A glutamate sits on a strand of the target, its negative charge set among the nonpolar side chains of a valine, an isoleucine and a leucine. Nearby, a helix offers a histidine and a lysine. This patch belongs to the [ribosomal protein bS18]-alanine N-acetyltransferase of Kingella, and the binder facing it is a nanobody. However plausible they look, the structures and binding effects here are computed, not measured.

Target sequence: MIQIRELLPEETAQLAQLEAKNHPSPWSEAHFKAACTSSHDTVWLLQVHQEWAAWMVWQHVCGEIELHLITTAAEHRRQGLAGRLLQALEKAACTLNAQRILLEVRASNTAAQQLYHKHGFVQIATRKNYYGGTEDAWIMEKLC

Starting nanobody: EVQLVESGGGLVQAGGSLRLSCVASGIDVRLNPMAWYRQPPGNERDWVATIVLDRLYYADSVKGRFTVSRDNAKNTLYLQMNSLEPEDTATYYCWDFTNMIWGQGTLVTVSS

This is the structural model for those sequences.
């Protein structure tokens, strides 16, 4: 059974440990804690039965949604879980009357780019040397 | 079957102009989000421009020199390239975001 819920503030340390194992540039416990206390940020946890399998951080401000983080635990990859989180975000965007969803993705991250293309995102800009001064970011947009 | 066919590439002197065409079949260029990308010799593909409905987006390196347009009757996407520079030398590809399909590309060579 797949369930998506908001992360509880006391769960930030546990999520940060999982994030560190599963993301090349992991968010810290302090980042998750700040997101859990912000009125503009949302932290979602996707559970497969009782296992923490994927998570997402997003922000809604002034009619725009920004996707800040999406991670799938290594043992749960290739099961469409990131797509489930994106579908939930698209529904939240409709409920919030957001005009678009924006995100940034490494130019080398072909798997994420393909996932975003399948969900209707399109590249609208390049930020040169955004990641560590050496790798470009794609700026992608989905209109709502 | 979705197909994209680029044409209009060639050899041009710096400061010159070319218009590239992307003839589409199996999709409607008016409705599908589309883009132009280019691949300089020996390099990765670079994003050039995106068109989504009535919105146009351009890479900083081509802004003001390149223009994307459509001809709905011919189901064709265009890239008008003005004030060409040797750095614009590349194989140019059109891209359909909906079907995730590339064309075969058309080579543009800008001589100094």
């Amino acid at each position: 059974m797949i369930q998506i819920r908001e992360l509880l503030p006391e769960e930030t340390a546990q999520l940060a440990q999982l994030e560190a194992k599963n993301h090349p540039s992991p968010w810290s416990e302090a980042h998750f804690k700040a997101a859990c206390t912000s009125s503009h940020d949302t932290v979602w946890l996707l559970q497969v039965h009782q296992e923490w399998a994927a998570w997402m951080v997003w922000q809604h401000v002034c009619g725009e949604i920004e996707l800040h983080l999406i991670t799938t635990a290594a043992e749960h990859r290739r099961q469409g879980l990131a797509g489930r989180l994106l579908q939930a975000l698209e529904k939240a965007a409709c409920t919030l009357n957001a005009q678009r969803i924006l995100l940034e993705v490494r130019a080398s991250n072909t798997a994420a780019q393909q996932l975003y293309h399948k969900h209707g995102f399109v590249q609208i800009a390049t930020r040169k040397n955004y990641y560590g001064g050496t790798e470009d970011a794609w700026i992608m947009e989905k209109l709502c | 079957e979705v197909q994209l066919v680029e044409s209009g590439g060639g050899l041009v002197q710096a400061g010159g102009s070319l218009r590239l065409s992307c003839v589409a079949s199996g999709i409607d260029v008016r409705l599908n989000p589309m883009a132009w990308y280019r691949q300089p010799p020996g390099n990765e593909r670079d994003w050039v421009a995106t068109i989504v409905l009535d919105r146009l987006y351009y890479a900083d390196s081509v802004k003001g020199r390149f223009t994307v347009s459509r001809d709905n009757a011919k189901n064709t996407l265009y890239l008008q390239m003005n004030s060409l520079e040797p750095e614009d030398t590349a194989t140019y590809y059109c891209w359909d975001f909906t079907n995730m399909i590339w064309g075969q590309g058309t080579l543009v060579t800008v001589s100094s």

Numbering runs sequentially along each chain, not by an antibody scheme. Every mutation is in the nanobody, and each design is made from and compared with the template, the best design so far.

Q: In CDR2, V52 grazes the target's V122 and L143. R55 rests on L143 and forms a salt bridge with the target's glutamate, E141, but lies near the target's like-charged R100. What do V52R and R55L do together?

A: Predicted binding is improved, and this design becomes the template. R52 packs against V122 and L143, takes over the salt bridge and hydrogen-bonds to the E141 backbone. L55 only brushes L143, while framework Y37 gains contact with the target's W138. Moving the positive charge away from R100 may help, though neither mutation can be credited alone.

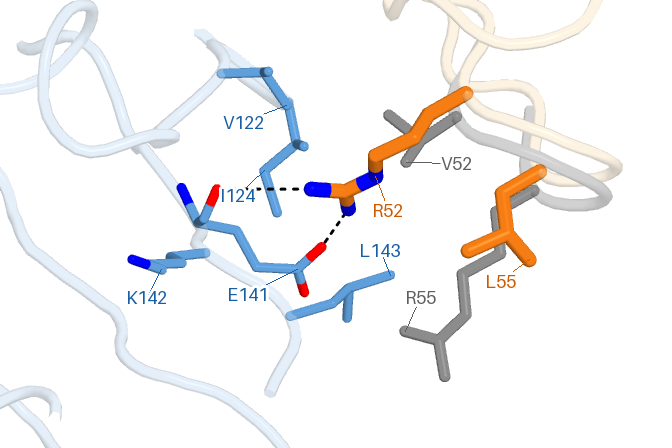
V52R and R55L near target V122, E141 and L143, with old side chains gray, new ones orange and target residues blue. Here and below, any dashes link polar atoms that lie close in one sampled model; the discussion ignores those that don't recur across predictions.

Q: R52 now engages the target's V122, E141 and L143, while Y57 in CDR2 lies on target I124 and hydrogen-bonds to E141. What follows from R52V with Y57F?

A: Predicted binding is reduced. F57 stays on I124, but V52 hardly reaches L143. Neither side chain can bond to E141, which probably explains the loss.

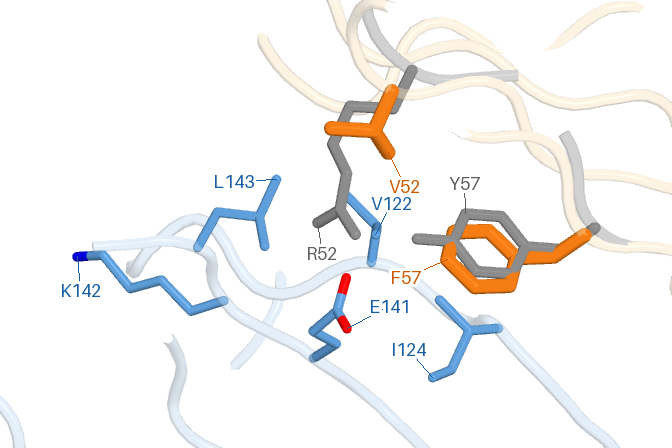
R52V and Y57F beside target V122, I124, E141 and L143.

Q: T50 in CDR2 hydrogen-bonds to the backbone of target Q123, and W95 in CDR3 leans on H117 of the target's helix. How does a design with T50H and W95E fare?

A: It shows greatly reduced predicted binding, and no reliable bound arrangement emerges. Histidine may crowd the strand, or glutamate may be a poor substitute for a broad aromatic ring.

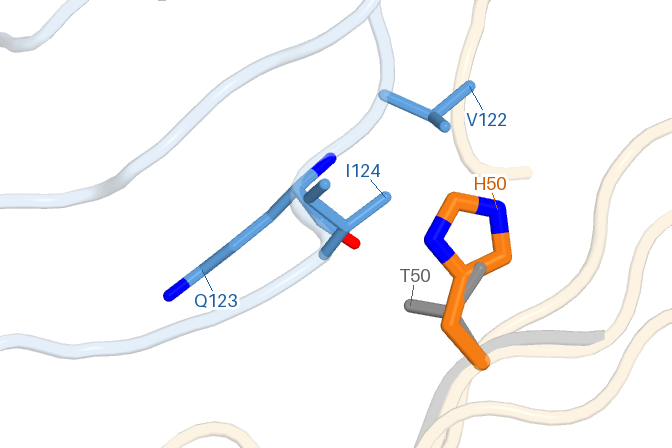
T50H laid onto the template's pose, by target V122, Q123 and I124.

Q: L55 makes only glancing contact with target L143. What if L55R alone restores the arginine?

A: With R52 still present, predicted binding is reduced. R55 packs against L143 but does not recover its salt bridge. Two nearby arginines may be competing for one glutamate.

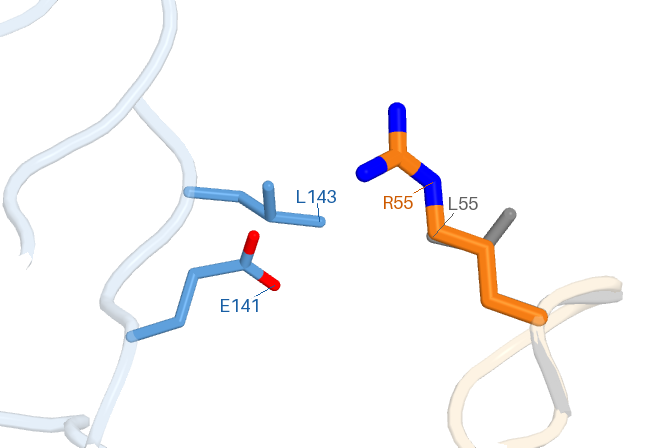
L55R next to target E141 and L143.

Q: R52 covers the target's V122 and L143 and holds E141 by both side chain and backbone. What happens with the shorter, neutral side chain of R52N?

A: Predicted binding is improved, and N52 enters the template. It touches those residues only lightly, while L55 settles against L143. The contacts do not readily explain the gain, though asparagine may cost less to immobilize and strip of water than arginine.

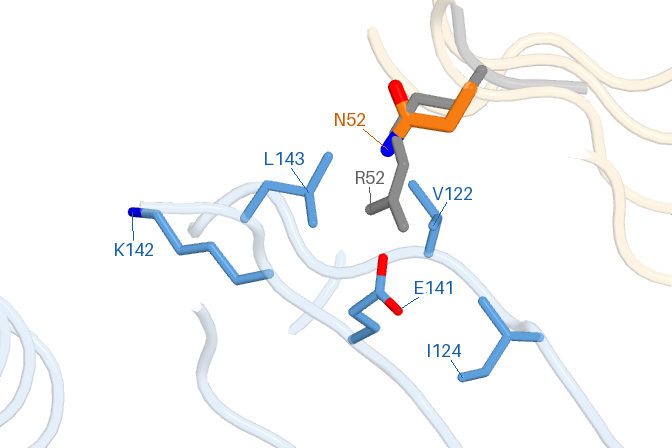
R52N among target V122, I124, E141 and L143.

Q: In CDR3, F97 lies against the target's H117, V122 and Q123, and M100 against its H117 and K118. What is the effect of F97L and M100L?

A: Predicted binding is sharply reduced, with no dependable placement of the nanobody. Leucine keeps both positions hydrophobic, so the fit may need the flat ring, the flexible methionine or both.

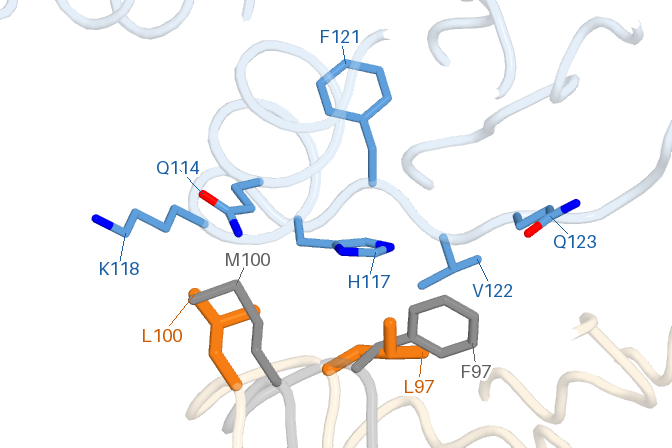
F97L and M100L facing target H117, K118, V122 and Q123.

Q: P33 in CDR1 sits on target V122, and Y57 spans target I124 and E141. Suppose we make P33F and Y57F?

A: The pair leaves predicted binding greatly reduced and the complex uncertain. Phenylalanine may be too bulky for the proline's place, and at position 57 it lacks the hydroxyl that bonds to E141.

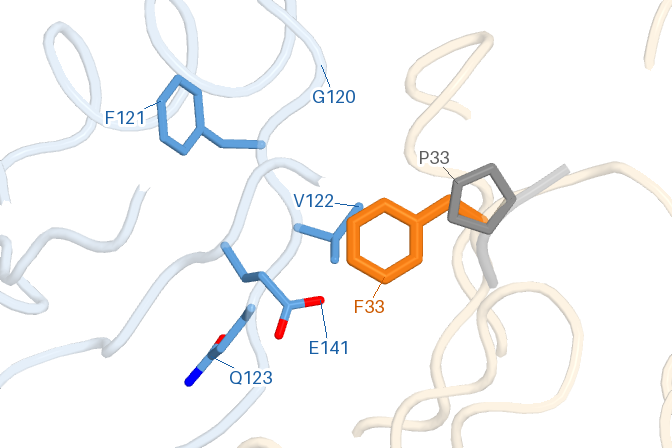
P33F laid onto the template's pose, near target F121, V122 and Q123.

Q: N52 skims the target's V122, E141 and L143, while F97 meets its H117, V122 and Q123. What about N52L with F97W?

A: Predicted binding is much reduced. L52 packs against L143, and W97 keeps the old ring's partners while adding a backbone hydrogen bond with H117. However, W95 loses H117 and M100 loses target K118, suggesting that the larger ring displaces its CDR3 neighbors. Losing polarity at position 52 may also matter.

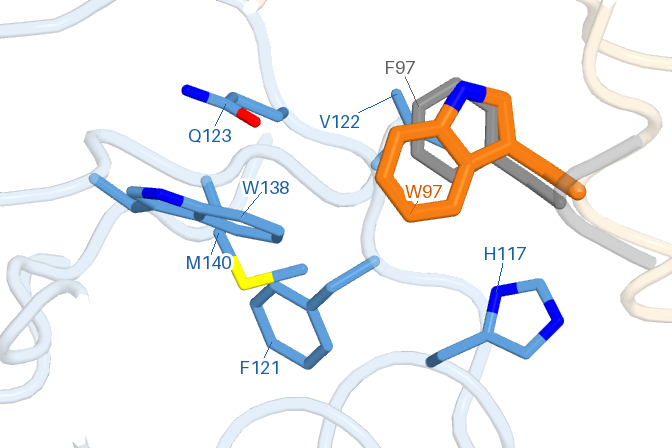
F97W with target H117, V122, Q123 and W138.

Q: Y57 contacts the target's I124 and E141, and F97 its H117, V122 and Q123. Where do Y57D and F97Y take the design?

A: They take it to strongly reduced predicted binding, without a trustworthy pose. Aspartate plausibly repels E141 and leaves I124 uncovered, while the added hydroxyl at position 97 may lack room or a partner.

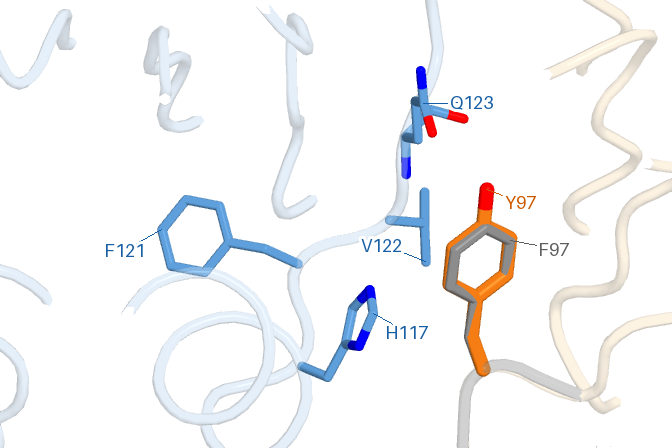
F97Y laid onto the template's pose, beside target H117, V122 and Q123.

Q: P33 rests on target V122, and N52 lightly meets the target's V122, E141 and L143. What comes of P33V and N52S?

A: Although the side chains stay small, predicted binding is greatly reduced. With no credible complex to inspect, we can only infer that proline's rigidity or asparagine's reach is missed.

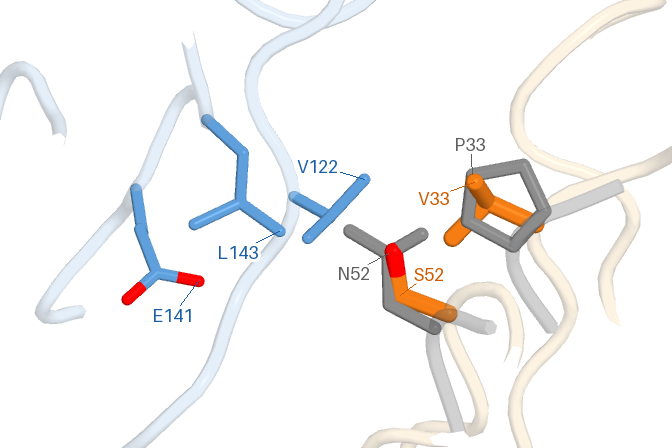
P33V and N52S near target V122, E141 and L143.

Q: L31 in CDR1 has no lasting contact with the target, and L55 lies on target L143. How do L31D and L55R perform?

A: Predicted binding is improved, and both mutations join the template. R55 packs against L143 and forms a salt bridge with E141, despite nearby target R100. N52 now hydrogen-bonds to E141, both N52 and the binder's L53 press on L143, and W95 loses target H117. Arginine may suit position 55 now that R52 is gone. D31 makes no steady contact, so its contribution is unclear.

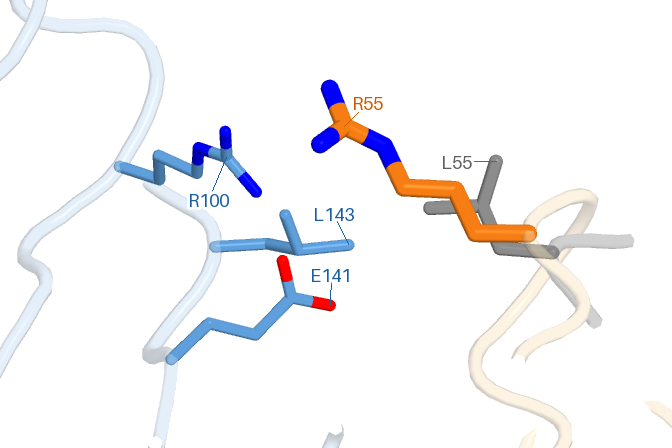
L55R among target R100, E141 and L143.

Q: L53 in CDR2 packs against target L143. Does shifting the side chain's branch with L53I matter?

A: Predicted binding is essentially unchanged, so the template keeps L53. I53 only grazes L143, while W95 regains target H117. These small shifts may offset each other.

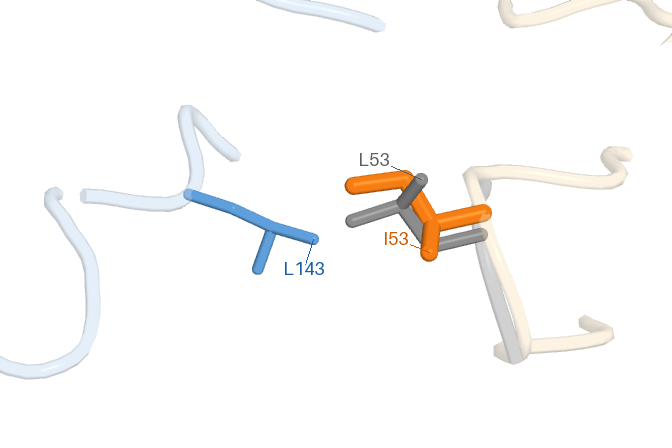
L53I beside target L143.

Q: R55 and Y57 both bond to target E141, and lie on the target's L143 and I124, respectively. What do you expect from R55F and Y57I?

A: Predicted binding is heavily reduced, and the nanobody finds no convincing position. Both replacements are nonpolar, so the likely cost is leaving E141 short of partners.

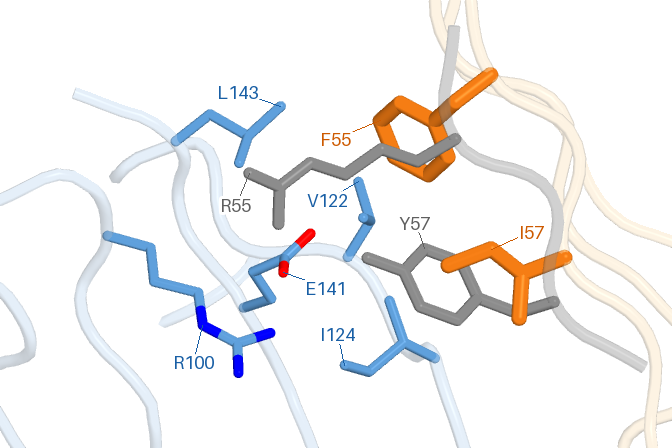
R55F and Y57I with target R100, I124, E141 and L143.

Q: Y57 packs against the target's I124 and E141 and hydrogen-bonds to the latter, while F97 covers its H117, V122 and Q123. What results from Y57W with F97T?

A: The result is greatly reduced predicted binding. W57 keeps the packing but not the hydrogen bond, and T97 touches target H117, G120 and V122 but not Q123. N52 loses its hold on E141 and L143, and L53 leaves L143. The binder's Y37, T50 and W95 gain packing, apparently too little to compensate.

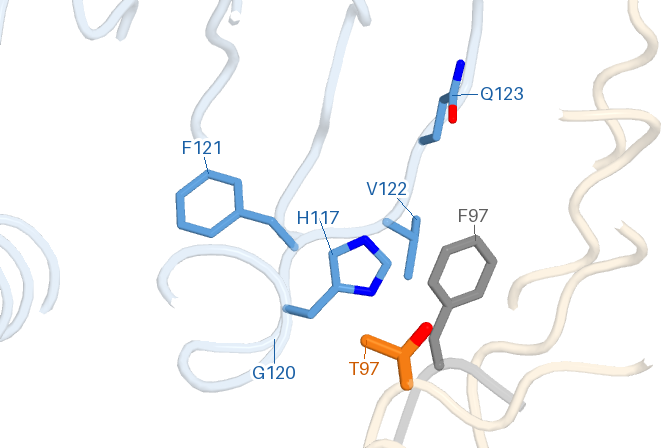
F97T facing target H117, G120, V122 and Q123.

Q: T50 hydrogen-bonds to the backbone of target Q123. What happens when T50V trades its hydroxyl for a methyl group?

A: This mutation alone leaves predicted binding sharply reduced, with no reliable pose. Valine is nearly the same size as threonine, which points to the lost hydrogen bond as the cause.

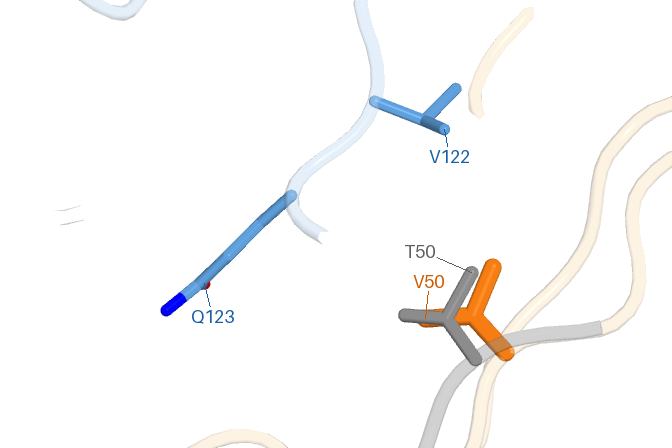
T50V next to target V122 and Q123.

Q: P33 touches target V122, and Y57 engages target I124 and E141. How does the template respond to P33Y and Y57F?

A: Predicted binding is greatly reduced, and the arrangement is uncertain. As with P33F, a large ring may crowd V122, but its effect cannot be separated from the missing hydroxyl at position 57.

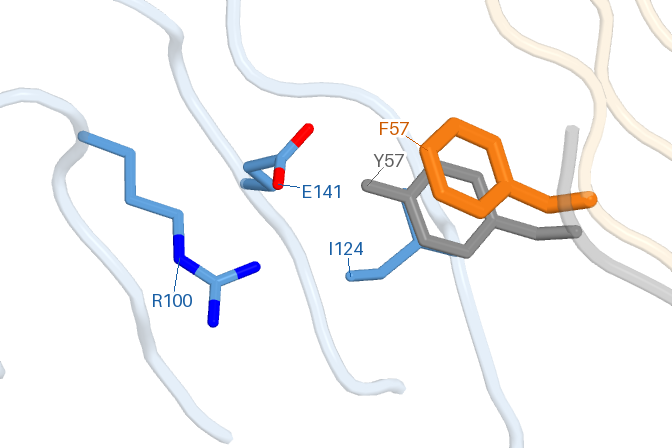
Y57F near target R100, I124 and E141.

Q: R55 pairs with target E141 and rests on target L143, while Y57 bonds to E141 and covers target I124. What do R55K and Y57L bring?

A: They bring much reduced predicted binding and no well-defined complex. Lysine keeps the charge but not arginine's broad hydrogen-bonding tip, and leucine has neither ring nor hydroxyl. Either could loosen the hold on E141.

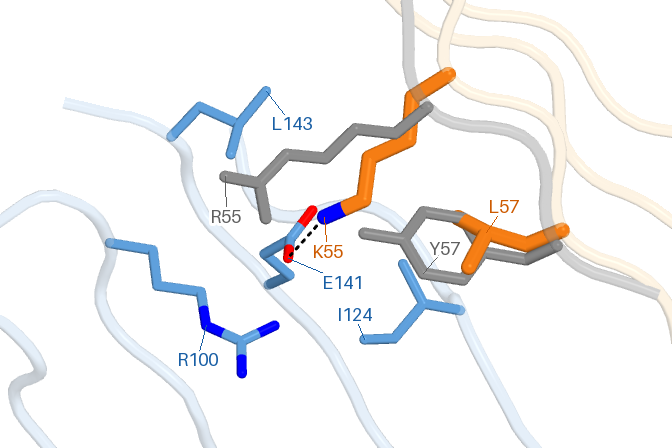
R55K and Y57L beside target R100, I124, E141 and L143.

Q: F97 reaches from the target's helix at H117 to its strand at V122 and Q123. What does F97K do?

A: Predicted binding is greatly reduced, and the nanobody cannot be placed with confidence. A flexible, charged chain probably cannot fill this space as a flat, nonpolar ring does.

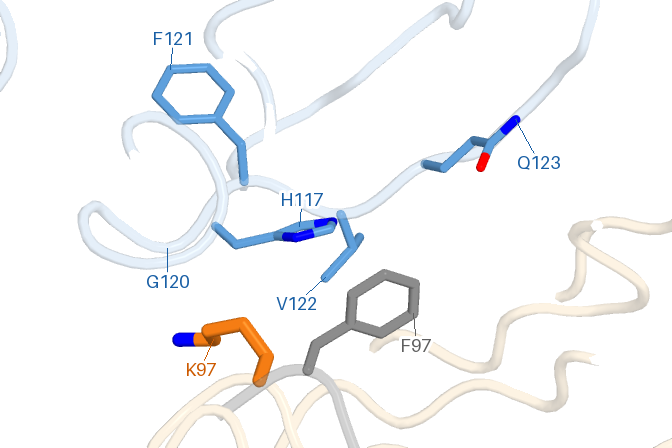
F97K among target H117, F121, V122 and Q123.

The best design overall is the template formed by L31D and L55R. Because position 55 has returned to arginine, it differs from the start only by L31D and V52N. Its predicted binding is greatly improved over the start, and its interface is modelled with confidence.

Final nanobody: EVQLVESGGGLVQAGGSLRLSCVASGIDVRDNPMAWYRQPPGNERDWVATINLDRLYYADSVKGRFTVSRDNAKNTLYLQMNSLEPEDTATYYCWDFTNMIWGQGTLVTVSS

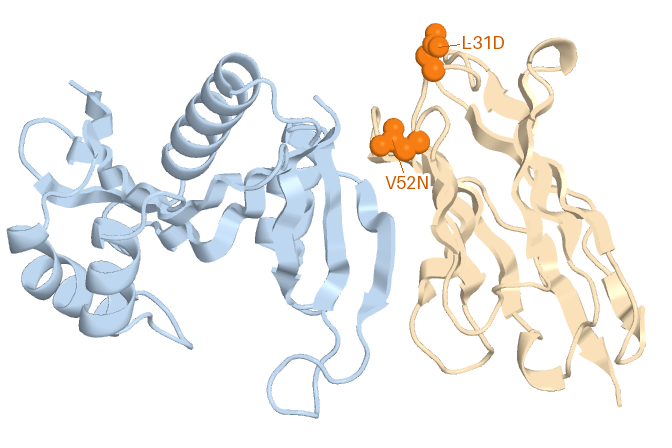
The whole final complex, with the target pale blue, the binder pale orange and side chains that differ from the start as orange spheres.

Against this target, the predictions favor a polar group around its E141: a neutral N52, a positive R55 and the hydroxyl of Y57. The same residues, with L53, cover the target's nonpolar V122, I124 and L143. Single mutations give the clearest support to T50, a small hydroxyl-bearing residue for the target's Q123 backbone, and F97, a nonpolar ring between helix and strand.

The predictions also favor keeping compact P33 on target V122 and flexible M100 on target H117 and K118, although these, like Y57, change only in paired mutations. Framework Y37 bonds to target Q123 and W47 lies along the target's Q123, I124 and A125, but neither is tested. The choices to avoid appear to be arginines at both 52 and 55, bulky rings at 33, loss of the hydroxyl at 50 or 57, and charge or a different shape at 97.